Mutating a nanobody against a response regulator

Target sequence: MPEAKKILMVDDDAEDRMLMQDMFTEIGVPDVACYADSGETALHYLEDLPDDKLPSVILLDLNMPRLNGTQVLKILKQNEKLKDITVIIYSTSVNNIEKEQSLKLGAHSYVIKPSSYNGCIEKAKYFNSLCREGEEKN

Starting nanobody sequence: QVQLQESGGGLVQPGGSLRLSCAASGTDKELLFLGWYRQAPGKERELVASIILDDITYYAESVEGRFTISRDNVKNTLYLQMNSLKPEDTAMYYCRDYNSRSWGQGTQVTVSS

The two are predicted to dock like this:
Amino acid sequence: MPEAKKILMVDDDAEDRMLMQDMFTEIGVPDVACYADSGETALHYLEDLPDDKLPSVILLDLNMPRLNGTQVLKILKQNEKLKDITVIIYSTSVNNIEKEQSLKLGAHSYVIKPSSYNGCIEKAKYFNSLCREGEEKN
Amino acid sequence: QVQLQESGGGLVQPGGSLRLSCAASGTDKELLFLGWYRQAPGKERELVASIILDDITYYAESVEGRFTISRDNVKNTLYLQMNSLKPEDTAMYYCRDYNSRSWGQGTQVTVSS
């Protein structure tokens, strides 16, 4: 049976999902994450999981068609099963209004997608460290 | 706190139509993620259709093209229009609010000649 994944990345861009998986592989945690290509897919996936198999971190892109990241964040934070999962916005946007709105809606933090390999490695290490904090509580 | 009440079930001939309603109360929050489930005797409860916000819908393969989920935000009501009903659609139908993890009491749909 597949082990529960600690990180769920929600992003409609296949290249960004592949890059993140490559980064987790590079830092030695190839199995830490799973991926959804849309907000609606992510929400159904999360609702189908047993409570003890929920990820501890969600990486959420803002710019997705149909159901955008701000809408997903709002739904996640109103949901009694899902509201306590740490949500990190992972976006190319440097818009401070979007950042402030996301934090008000309950995002843990707002992370700008890096444009360099070393930057991507650093973010993967950061995301991995956050899901390990959850493990210490167990 | 969310209270869900289904209505609109009944007995109908194969090929007929029914419209189920689910009235929501007991909250001042917008209900963002809702669904219809069904449970036939001896089977597990299964997802029939869901709706996110006003227009992002999902349908089980067995009902796609025959059933339509919709909502009225003013009345705070979820609907399931069921067309071309088959005996296999016979089940207790339940409304679900995902955000509060609430269920309604169910409404029986029976498709029989």
């Amino acid at each position: 049976m597949p082990e529960a994944k600690k990180i769920l990345m929600v992003d409609d861009d296949a290249e960004d999902r592949m890059l993140m998986q490559d980064m987790f592989t590079e830092i030695g945690v190839p199995d830490v994450a799973c991926y959804a290509d849309s907000g609606e897919t992510a929400l159904h996936y999360l609702e189908d999981l047993p409570d003890d198999k929920l990820p501890s971190v969600i990486l959420l892109d803002l710019n997705m068609p149909r159901l955008n990241g701000t809408q997903v964040l709002k739904i996640l934070k109103q949901n009694e099963k899902l509201k306590d999962i740490t949500v990190i916005i992972y976006s190319t946007s440097v818009n401070n209004i979007e950042k402030e709105q996301s934090l008000k809606l309950g995002a843990h933090s707002y992370v700008i997608k890096p444009s360099s390999y070393n930057g991507c490695i650093e973010k993967a290490k950061y995301f991995n460290s956050l899901c390990r904090e959850g493990e210490e509580k167990n | 706190q969310v209270q869900l009440q289904e209505s609109g079930g009944g007995l109908v001939q194969p090929g007929g139509s029914l419209r189920l309603s689910c009235a929501a109360s007991g909250t001042d929050k917008e209900l963002l993620f809702l669904g219809w489930y069904r449970q036939a005797p001896g089977k597990e409860r299964e997802l029939v259709a869901s709706i996110i916000l006003d227009d992002i819908t999902y349908y089980a393969e067995s009902v796609e093209g025959r059933f339509t989920i919709s909502r009225d935000n003013v009345k705070n009501t979820l609907y399931l229009q069921m067309n071309s009903l088959k005996p296999e659609d016979t089940a207790m139908y339940y409304c679900r609010d995902y955000n509060s993890r609430s269920w309604g009491q169910g409404t029986q749909v029976t498709v029989s000649s």

The target was an unclassified response regulator from a two-component system, possibly a single domain of it. The site comprised target residues Glu40, Leu43, His44, Glu47, Gln71, Lys74, Ile75 and Gln78 in helices, and Asp51, Arg66, Leu67, Asn79, Glu80 and Lys81 in loops. The binder, a 113-residue nanobody, met this surface with all three CDR loops. Residues are numbered sequentially along each chain, not by an antibody scheme.

Every structure, and every gain, loss or tie described here, was computed rather than measured. Each mutant was built on the best design so far, called the current lead, and compared with it.

Mutant 1. F33W changed binder Phe33 in CDR1, which lay against target Leu43, His44 and Glu47. With this mutation, engagement with the target was predicted to improve, and the mutant became the current lead. Trp33 touched the same residues, so no new partner accounted for the gain. Its larger ring probably covered this stretch of helix more fully.

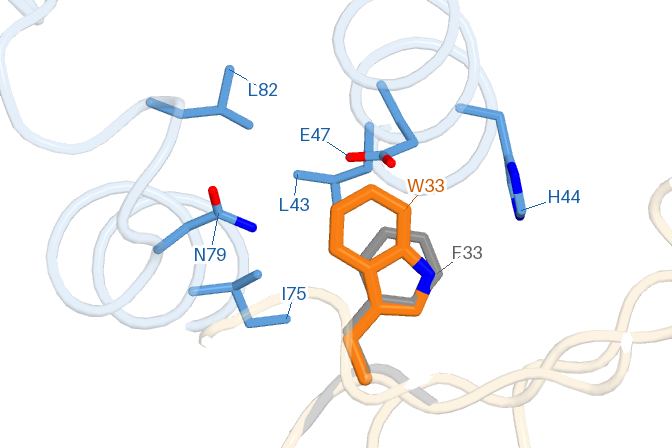
F33W near target Leu43, His44 and Glu47, with the old side chain in gray, the new one in orange and target residues in blue. Here and below, any dashes link polar atoms that lie close in one sampled model; some don't hold up in repeat predictions, and the text doesn't count them.

Mutant 2. Y58K replaced binder Tyr58 in CDR2, which only grazed target His44. The variant was predicted to outperform the current lead and took its place. Lys58 settled against His44, and binder Asn99 gained a hydrogen bond to target Asn79. A flexible lysine may have reached the histidine more easily, and its positive charge may have suited a helix bearing Glu40 and Glu47, although it formed no salt bridge.

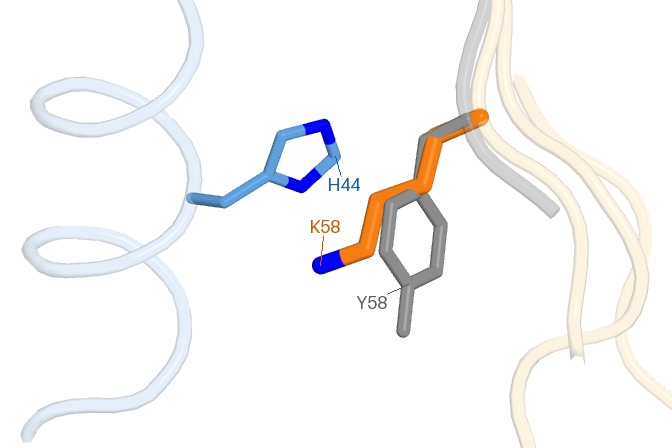
Y58K beside target His44.

Mutant 3. L32F/L53F exchanged two binder leucines for phenylalanines. Leu32 in CDR1 had rested on target Lys74 and Ile75, and Leu53 in CDR2 on target Leu67 and Gln71. The pair left the nanobody a weaker predicted binder and was dropped. Phe53 kept its partners and added Ile75, while Phe32 shifted to Gln78. Binder Glu30 lost its salt bridge to Lys74, and binder Asn99 lost its contact with Gln78 and its hydrogen bond to Asn79. The extra bulk may have displaced these neighbors, but neither mutation was tested alone.

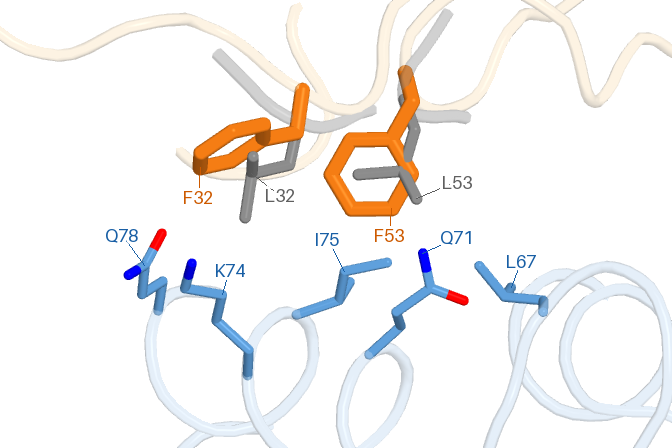
L32F/L53F with target Leu67, Gln71, Lys74, Ile75 and Gln78.

Mutant 4. R96Y altered binder Arg96 in CDR3, which formed a salt bridge with target Glu47. Applied to the current lead, it was computed to be roughly neutral and was not kept. Tyr96 hardly reached Glu47, binder Ser50 lost a hydrogen bond to target His44, and binder Asn99 lost its hydrogen bond and packing with Asn79. The contacts did not explain why these losses cost so little.

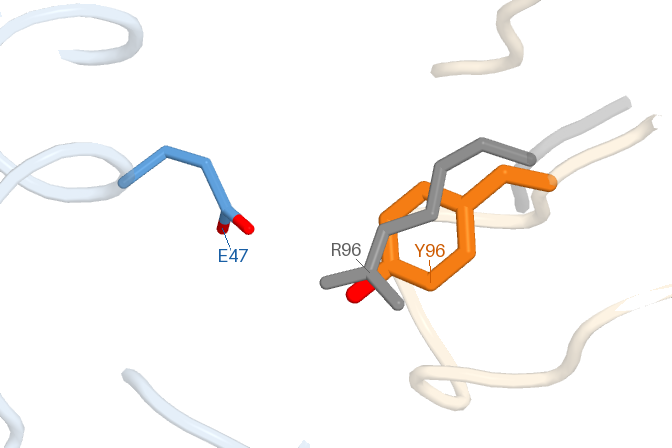
R96Y beside target Glu47.

Mutant 5. W33L put leucine in place of binder Trp33, which covered target Leu43, His44 and Glu47. Engagement was predicted to be severely impaired, and Trp33 stayed. The mutant could not be placed on the target with confidence, so no new contacts could be read. Hydrophobicity alone was apparently insufficient here, since leucine lacks the broad, flat face of tryptophan.

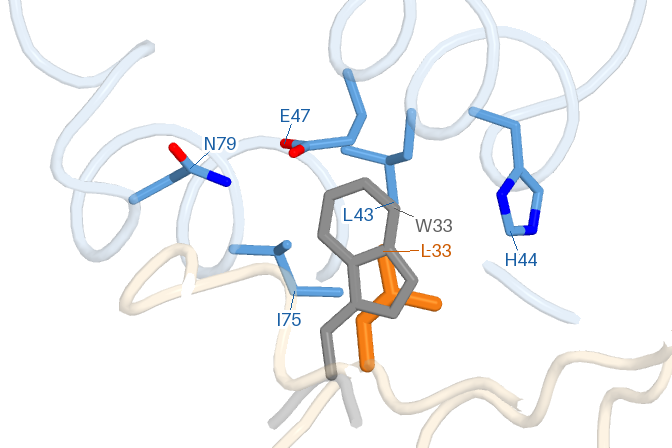
W33L near target Leu43, His44, Glu47, Ile75 and Asn79.

Mutant 6. E30Y changed binder Glu30 in CDR1, the salt-bridge partner of target Lys74. This variant fared worse than the current lead in the prediction and was set aside. Tyr30 found no lasting contact. Binder Leu32 picked up target Gln78, but binder Asn99 lost its hydrogen bond to Asn79. The likeliest reason for the decline was that a neutral ring could not replace the charge pairing with Lys74.

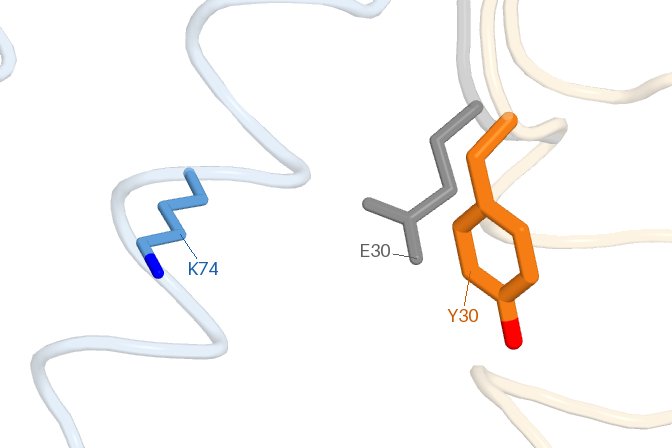
E30Y beside target Lys74.

Mutant 7. R96H/Y98R changed two CDR3 residues. Binder Arg96 had paired with target Glu47, while binder Tyr98 had leaned on Glu47 and hydrogen-bonded through its backbone to target Asn79. The result was a much weaker predicted binder, and it was discarded. His96 made no stable contact, and Arg98 merely brushed target His44, Glu47, Asp48 and Asn79. Binder Ser50 lost its bond to His44, and binder Arg101 came away from target Glu80. Since R96Y had removed the same salt bridge at little cost, lost packing at 98 was a plausible contributor, though it was not isolated.

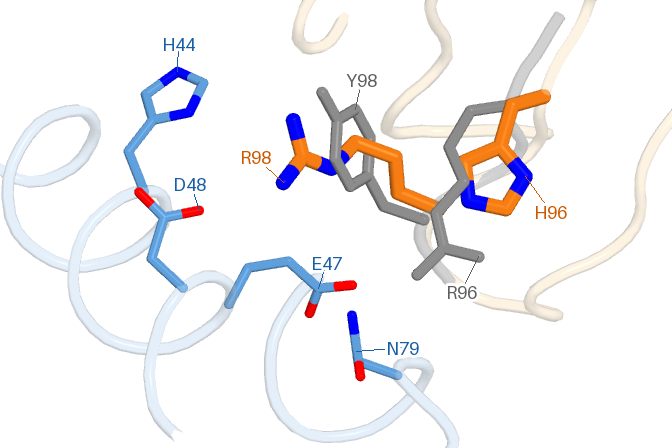
R96H/Y98R with target His44, Glu47, Asp48 and Asn79.

Mutant 8. Y98I/N99Q replaced binder Tyr98, with its contacts to target Glu47 and Asn79, and binder Asn99. The latter had touched target Gln78 and Asn79, hydrogen-bonded to Asn79 and made a backbone-to-backbone bond with target Glu80. Together the mutations were predicted to favor binding, and this became the current lead. Ile98 still lay on Glu47, without the backbone bond to Asn79. Gln99 kept the bonds to Asn79 and Glu80 and added one to the backbone of target Ile75. Binder Leu32 took over the Gln78 contact, while binder Ser50 lost its bond to His44. Glutamine's extra methylene may have supplied useful reach, but the gain could be assigned only to the pair.

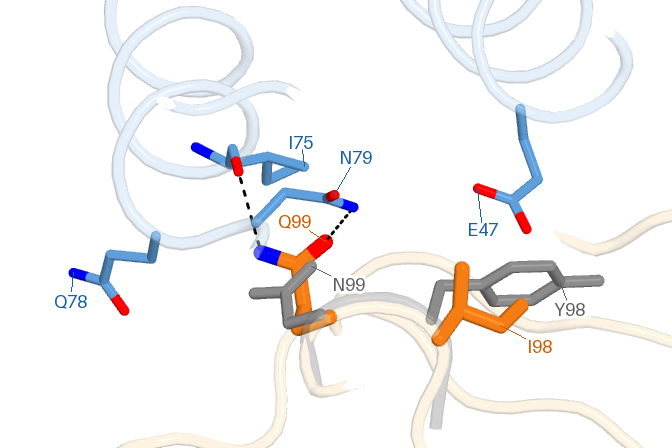
Y98I/N99Q with target Glu47, Ile75, Gln78 and Asn79.

Mutant 9. R96Y was applied to the new lead, in which binder Arg96 still paired with target Glu47. Engagement was predicted to be about preserved, and the lead was unchanged. Tyr96 again made only glancing contact with Glu47, this time with no losses elsewhere. The similar outcome in two backgrounds suggested that this salt bridge was dispensable, at least with tyrosine in its place.

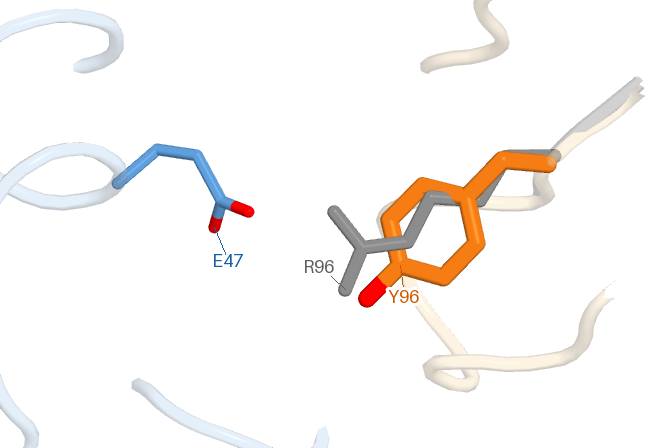
R96Y in the Ile98/Gln99 background, beside target Glu47.

Mutant 10. I56Q changed binder Ile56 in CDR2, which sat against target Glu40, Arg66 and Leu67. The variant was computed to perform on par with the current lead and was not adopted. Gln56 retained Arg66 and Leu67 but not Glu40, and binder Ile52 gained target Leu43. This partly charged patch seemed able to accept a polar side chain, perhaps helped by the added packing nearby.

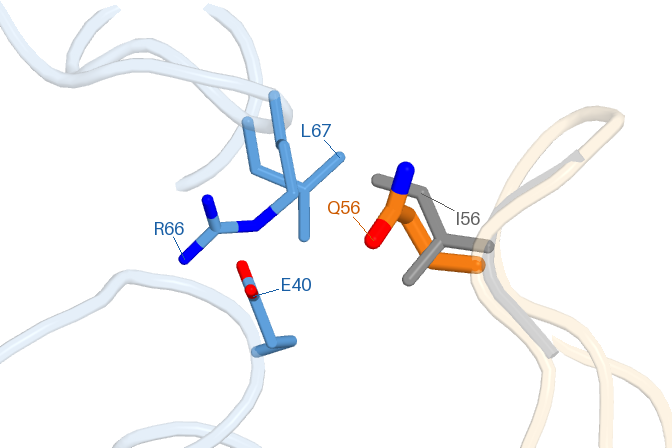
I56Q with target Glu40, Arg66 and Leu67.

Mutant 11. K58E/R96N replaced binder Lys58, which lay on target His44, and binder Arg96, the partner of target Glu47. The mutations left a far weaker predicted binder and were rejected. Glu58 still touched His44, but Asn96 held no contact, and binder Arg101 lost both its salt bridge to target Asp51 and its packing on Glu80. Removing two positive charges and adding a negative one probably suited this acidic surface poorly. The share of each mutation remained unknown.

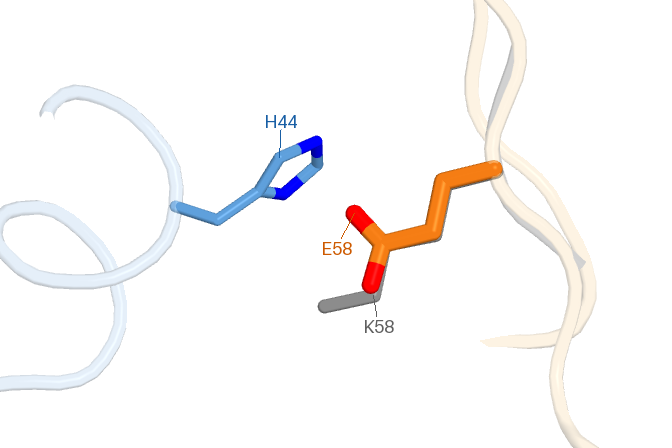
The K58E mutation of this pair, beside target His44.

Mutant 12. W33H substituted histidine for binder Trp33, which lay across target Leu43, His44 and Glu47. It was predicted to disfavor binding and was not kept. His33 lost Leu43 and only skimmed His44 and Glu47. Binder Ile52 gained Leu43, but binder Arg96 lost its salt bridge to Glu47. The smaller, more polar ring seemed to be only a partial substitute for tryptophan.

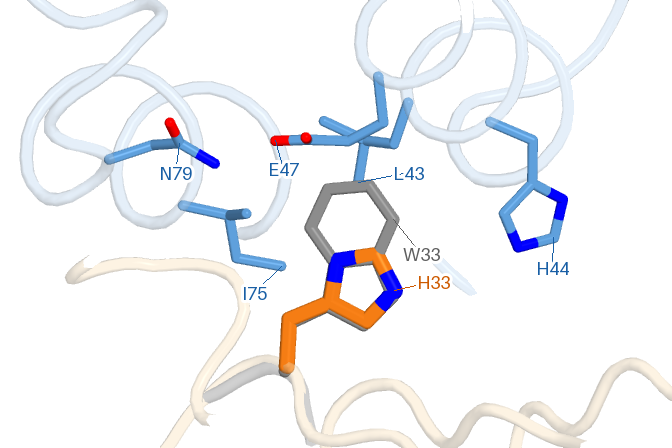
W33H near target Leu43, His44 and Glu47.

Mutant 13. R96K swapped one basic residue for another at binder position 96, where arginine paired with target Glu47. Engagement was expected to remain about the same, and Arg96 was retained. Lys96 formed the same salt bridge, suggesting that nothing here depended on arginine's guanidinium group in particular.

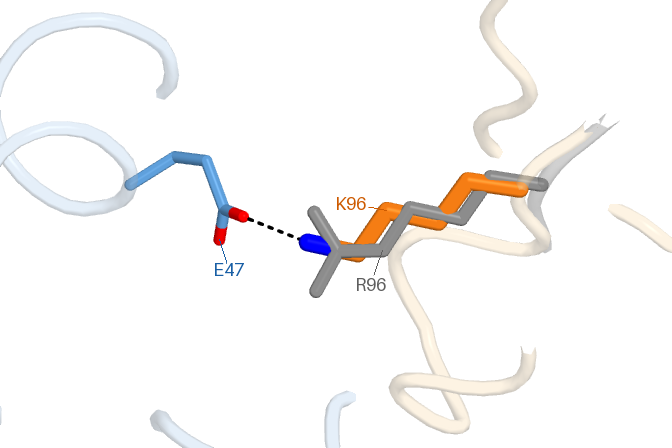
R96K beside target Glu47.

Mutant 14. R96G/R101N removed two arginines from CDR3. Binder Arg96 had paired with target Glu47, and binder Arg101 had paired with target Asp51 while resting on Glu80 and Lys81. The variant was predicted to fall below the current lead and was dropped. Neither Gly96 nor Asn101 kept a stable contact. The earlier tolerance at 96 made the loss of Arg101 a reasonable suspect, but glycine could also have loosened the loop.

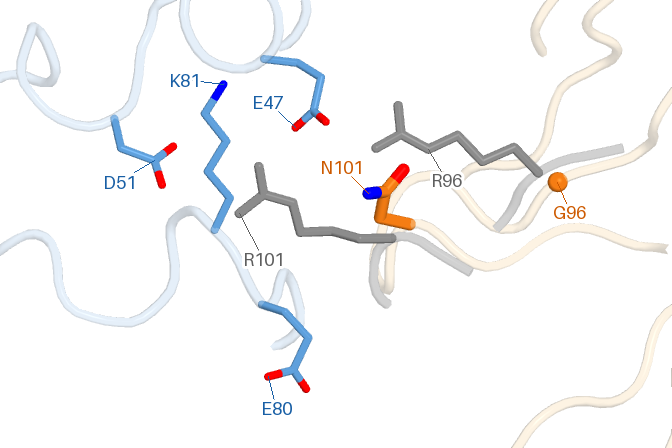
R96G/R101N with target Glu47, Asp51, Glu80 and Lys81.

Mutant 15. I52P/I98H changed binder Ile52 in CDR2, which contacted target Glu40 and Leu67, and binder Ile98, which contacted target Glu47. The pair gave a much weaker predicted binder and was not carried forward. Pro52 only grazed target Leu43, Leu67 and Ile75, and binder Arg101 left Glu80. Yet His98 stayed on Glu47 and hydrogen-bonded to it and, through its backbone, to Asn79. Binder Trp33 also reached Ile75, while binder Ser50 and Gln99 gained bonds to His44 and the Gln78 backbone, respectively. More hydrogen bonds thus did not guarantee a better design. Proline may have distorted CDR2, though it was not tested alone.

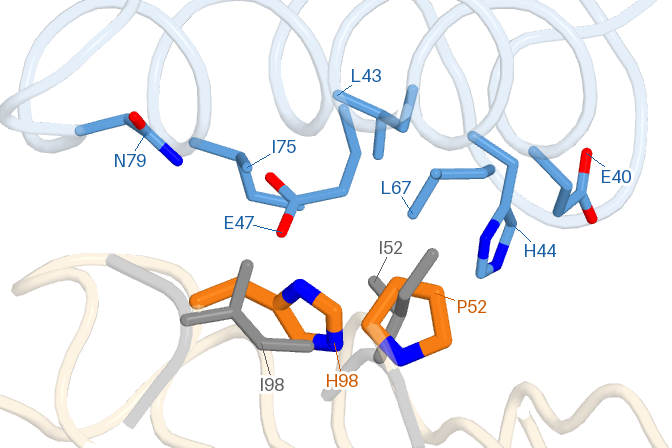
I52P/I98H with target Glu40, Leu43, Glu47, Leu67, Ile75 and Asn79.

Mutant 16. W33R placed arginine where binder Trp33 met target Leu43, His44 and Glu47. It was computed to disfavor binding strongly, and the lead stood. Arg33 made only faint contact with those residues and Asn79, and binder Arg101 lost its packing on target Glu80. No salt bridge formed with Glu47, and a long, charged chain apparently could not stand in for a broad ring.

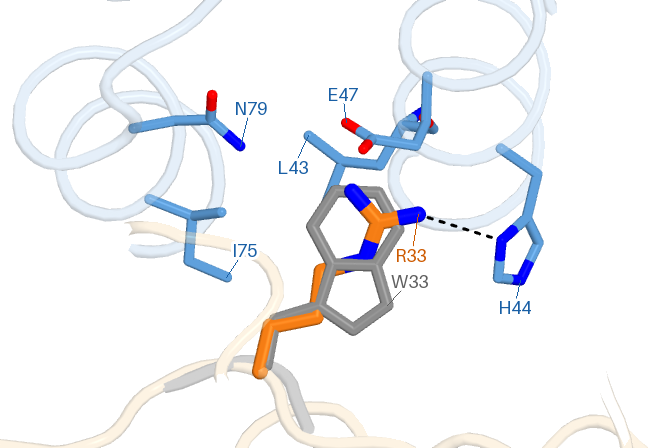
W33R near target Leu43, His44, Glu47 and Asn79.

Mutant 17. S33 was introduced by W33S, replacing the binder tryptophan that spanned target Leu43, His44 and Glu47. Engagement was predicted to be greatly impaired, and the mutant was discarded. Ser33 held no contact with the target, and binder Ile52 lost target Glu40. Serine was presumably too small to fill the space, in keeping with a need for a large aromatic surface.

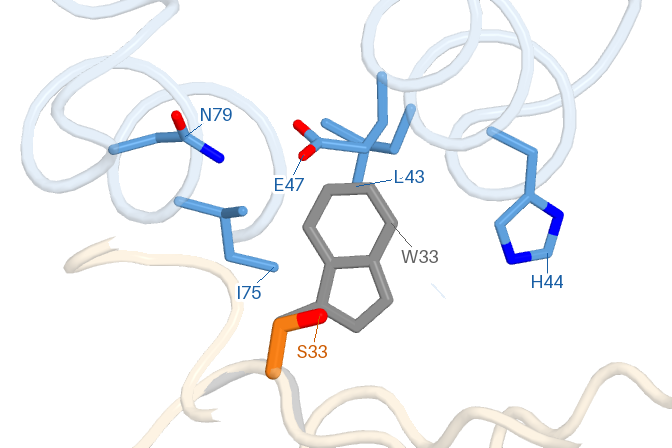
W33S near target Leu43, His44 and Glu47.

The best design was mutant 8, carrying F33W/Y58K/Y98I/N99Q. It was predicted to bind far better than the starting nanobody, and its interface was modelled with confidence.

Final sequence: QVQLQESGGGLVQPGGSLRLSCAASGTDKELLWLGWYRQAPGKERELVASIILDDITKYAESVEGRFTISRDNVKNTLYLQMNSLKPEDTAMYYCRDIQSRSWGQGTQVTVSS

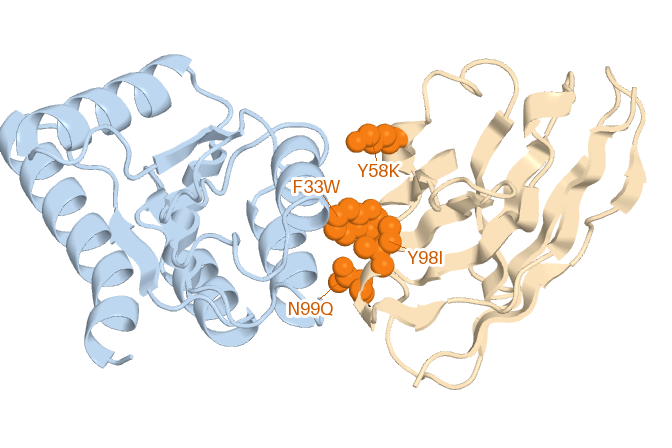
The final complex, with the target in pale blue, the binder in pale orange and the side chains that differ from the start as orange spheres.

Overall, the predictions favored a large aromatic residue at binder position 33, covering target Leu43, His44 and Glu47. Tryptophan did best, histidine fell short, and leucine, arginine and serine fell far short. They also favored Glu30 opposite target Lys74, Lys58 against His44, and the combination of Ile98 on Glu47 with Gln99 bonding to Ile75, Asn79 and Glu80.

On less direct evidence from paired mutations, they favored keeping binder Leu32, Ile52 and Leu53 against the surface around target Leu67 and Ile75, and Arg101 opposite target Asp51. Position 56 accepted glutamine, and position 96 accepted lysine or tyrosine, all without predicted gain. The changes to avoid were giving up the large ring at 33 or the acid at 30, enlarging both leucines together, combining proline at 52 with histidine at 98, and stripping several positive charges from the face that met the target's acidic residues.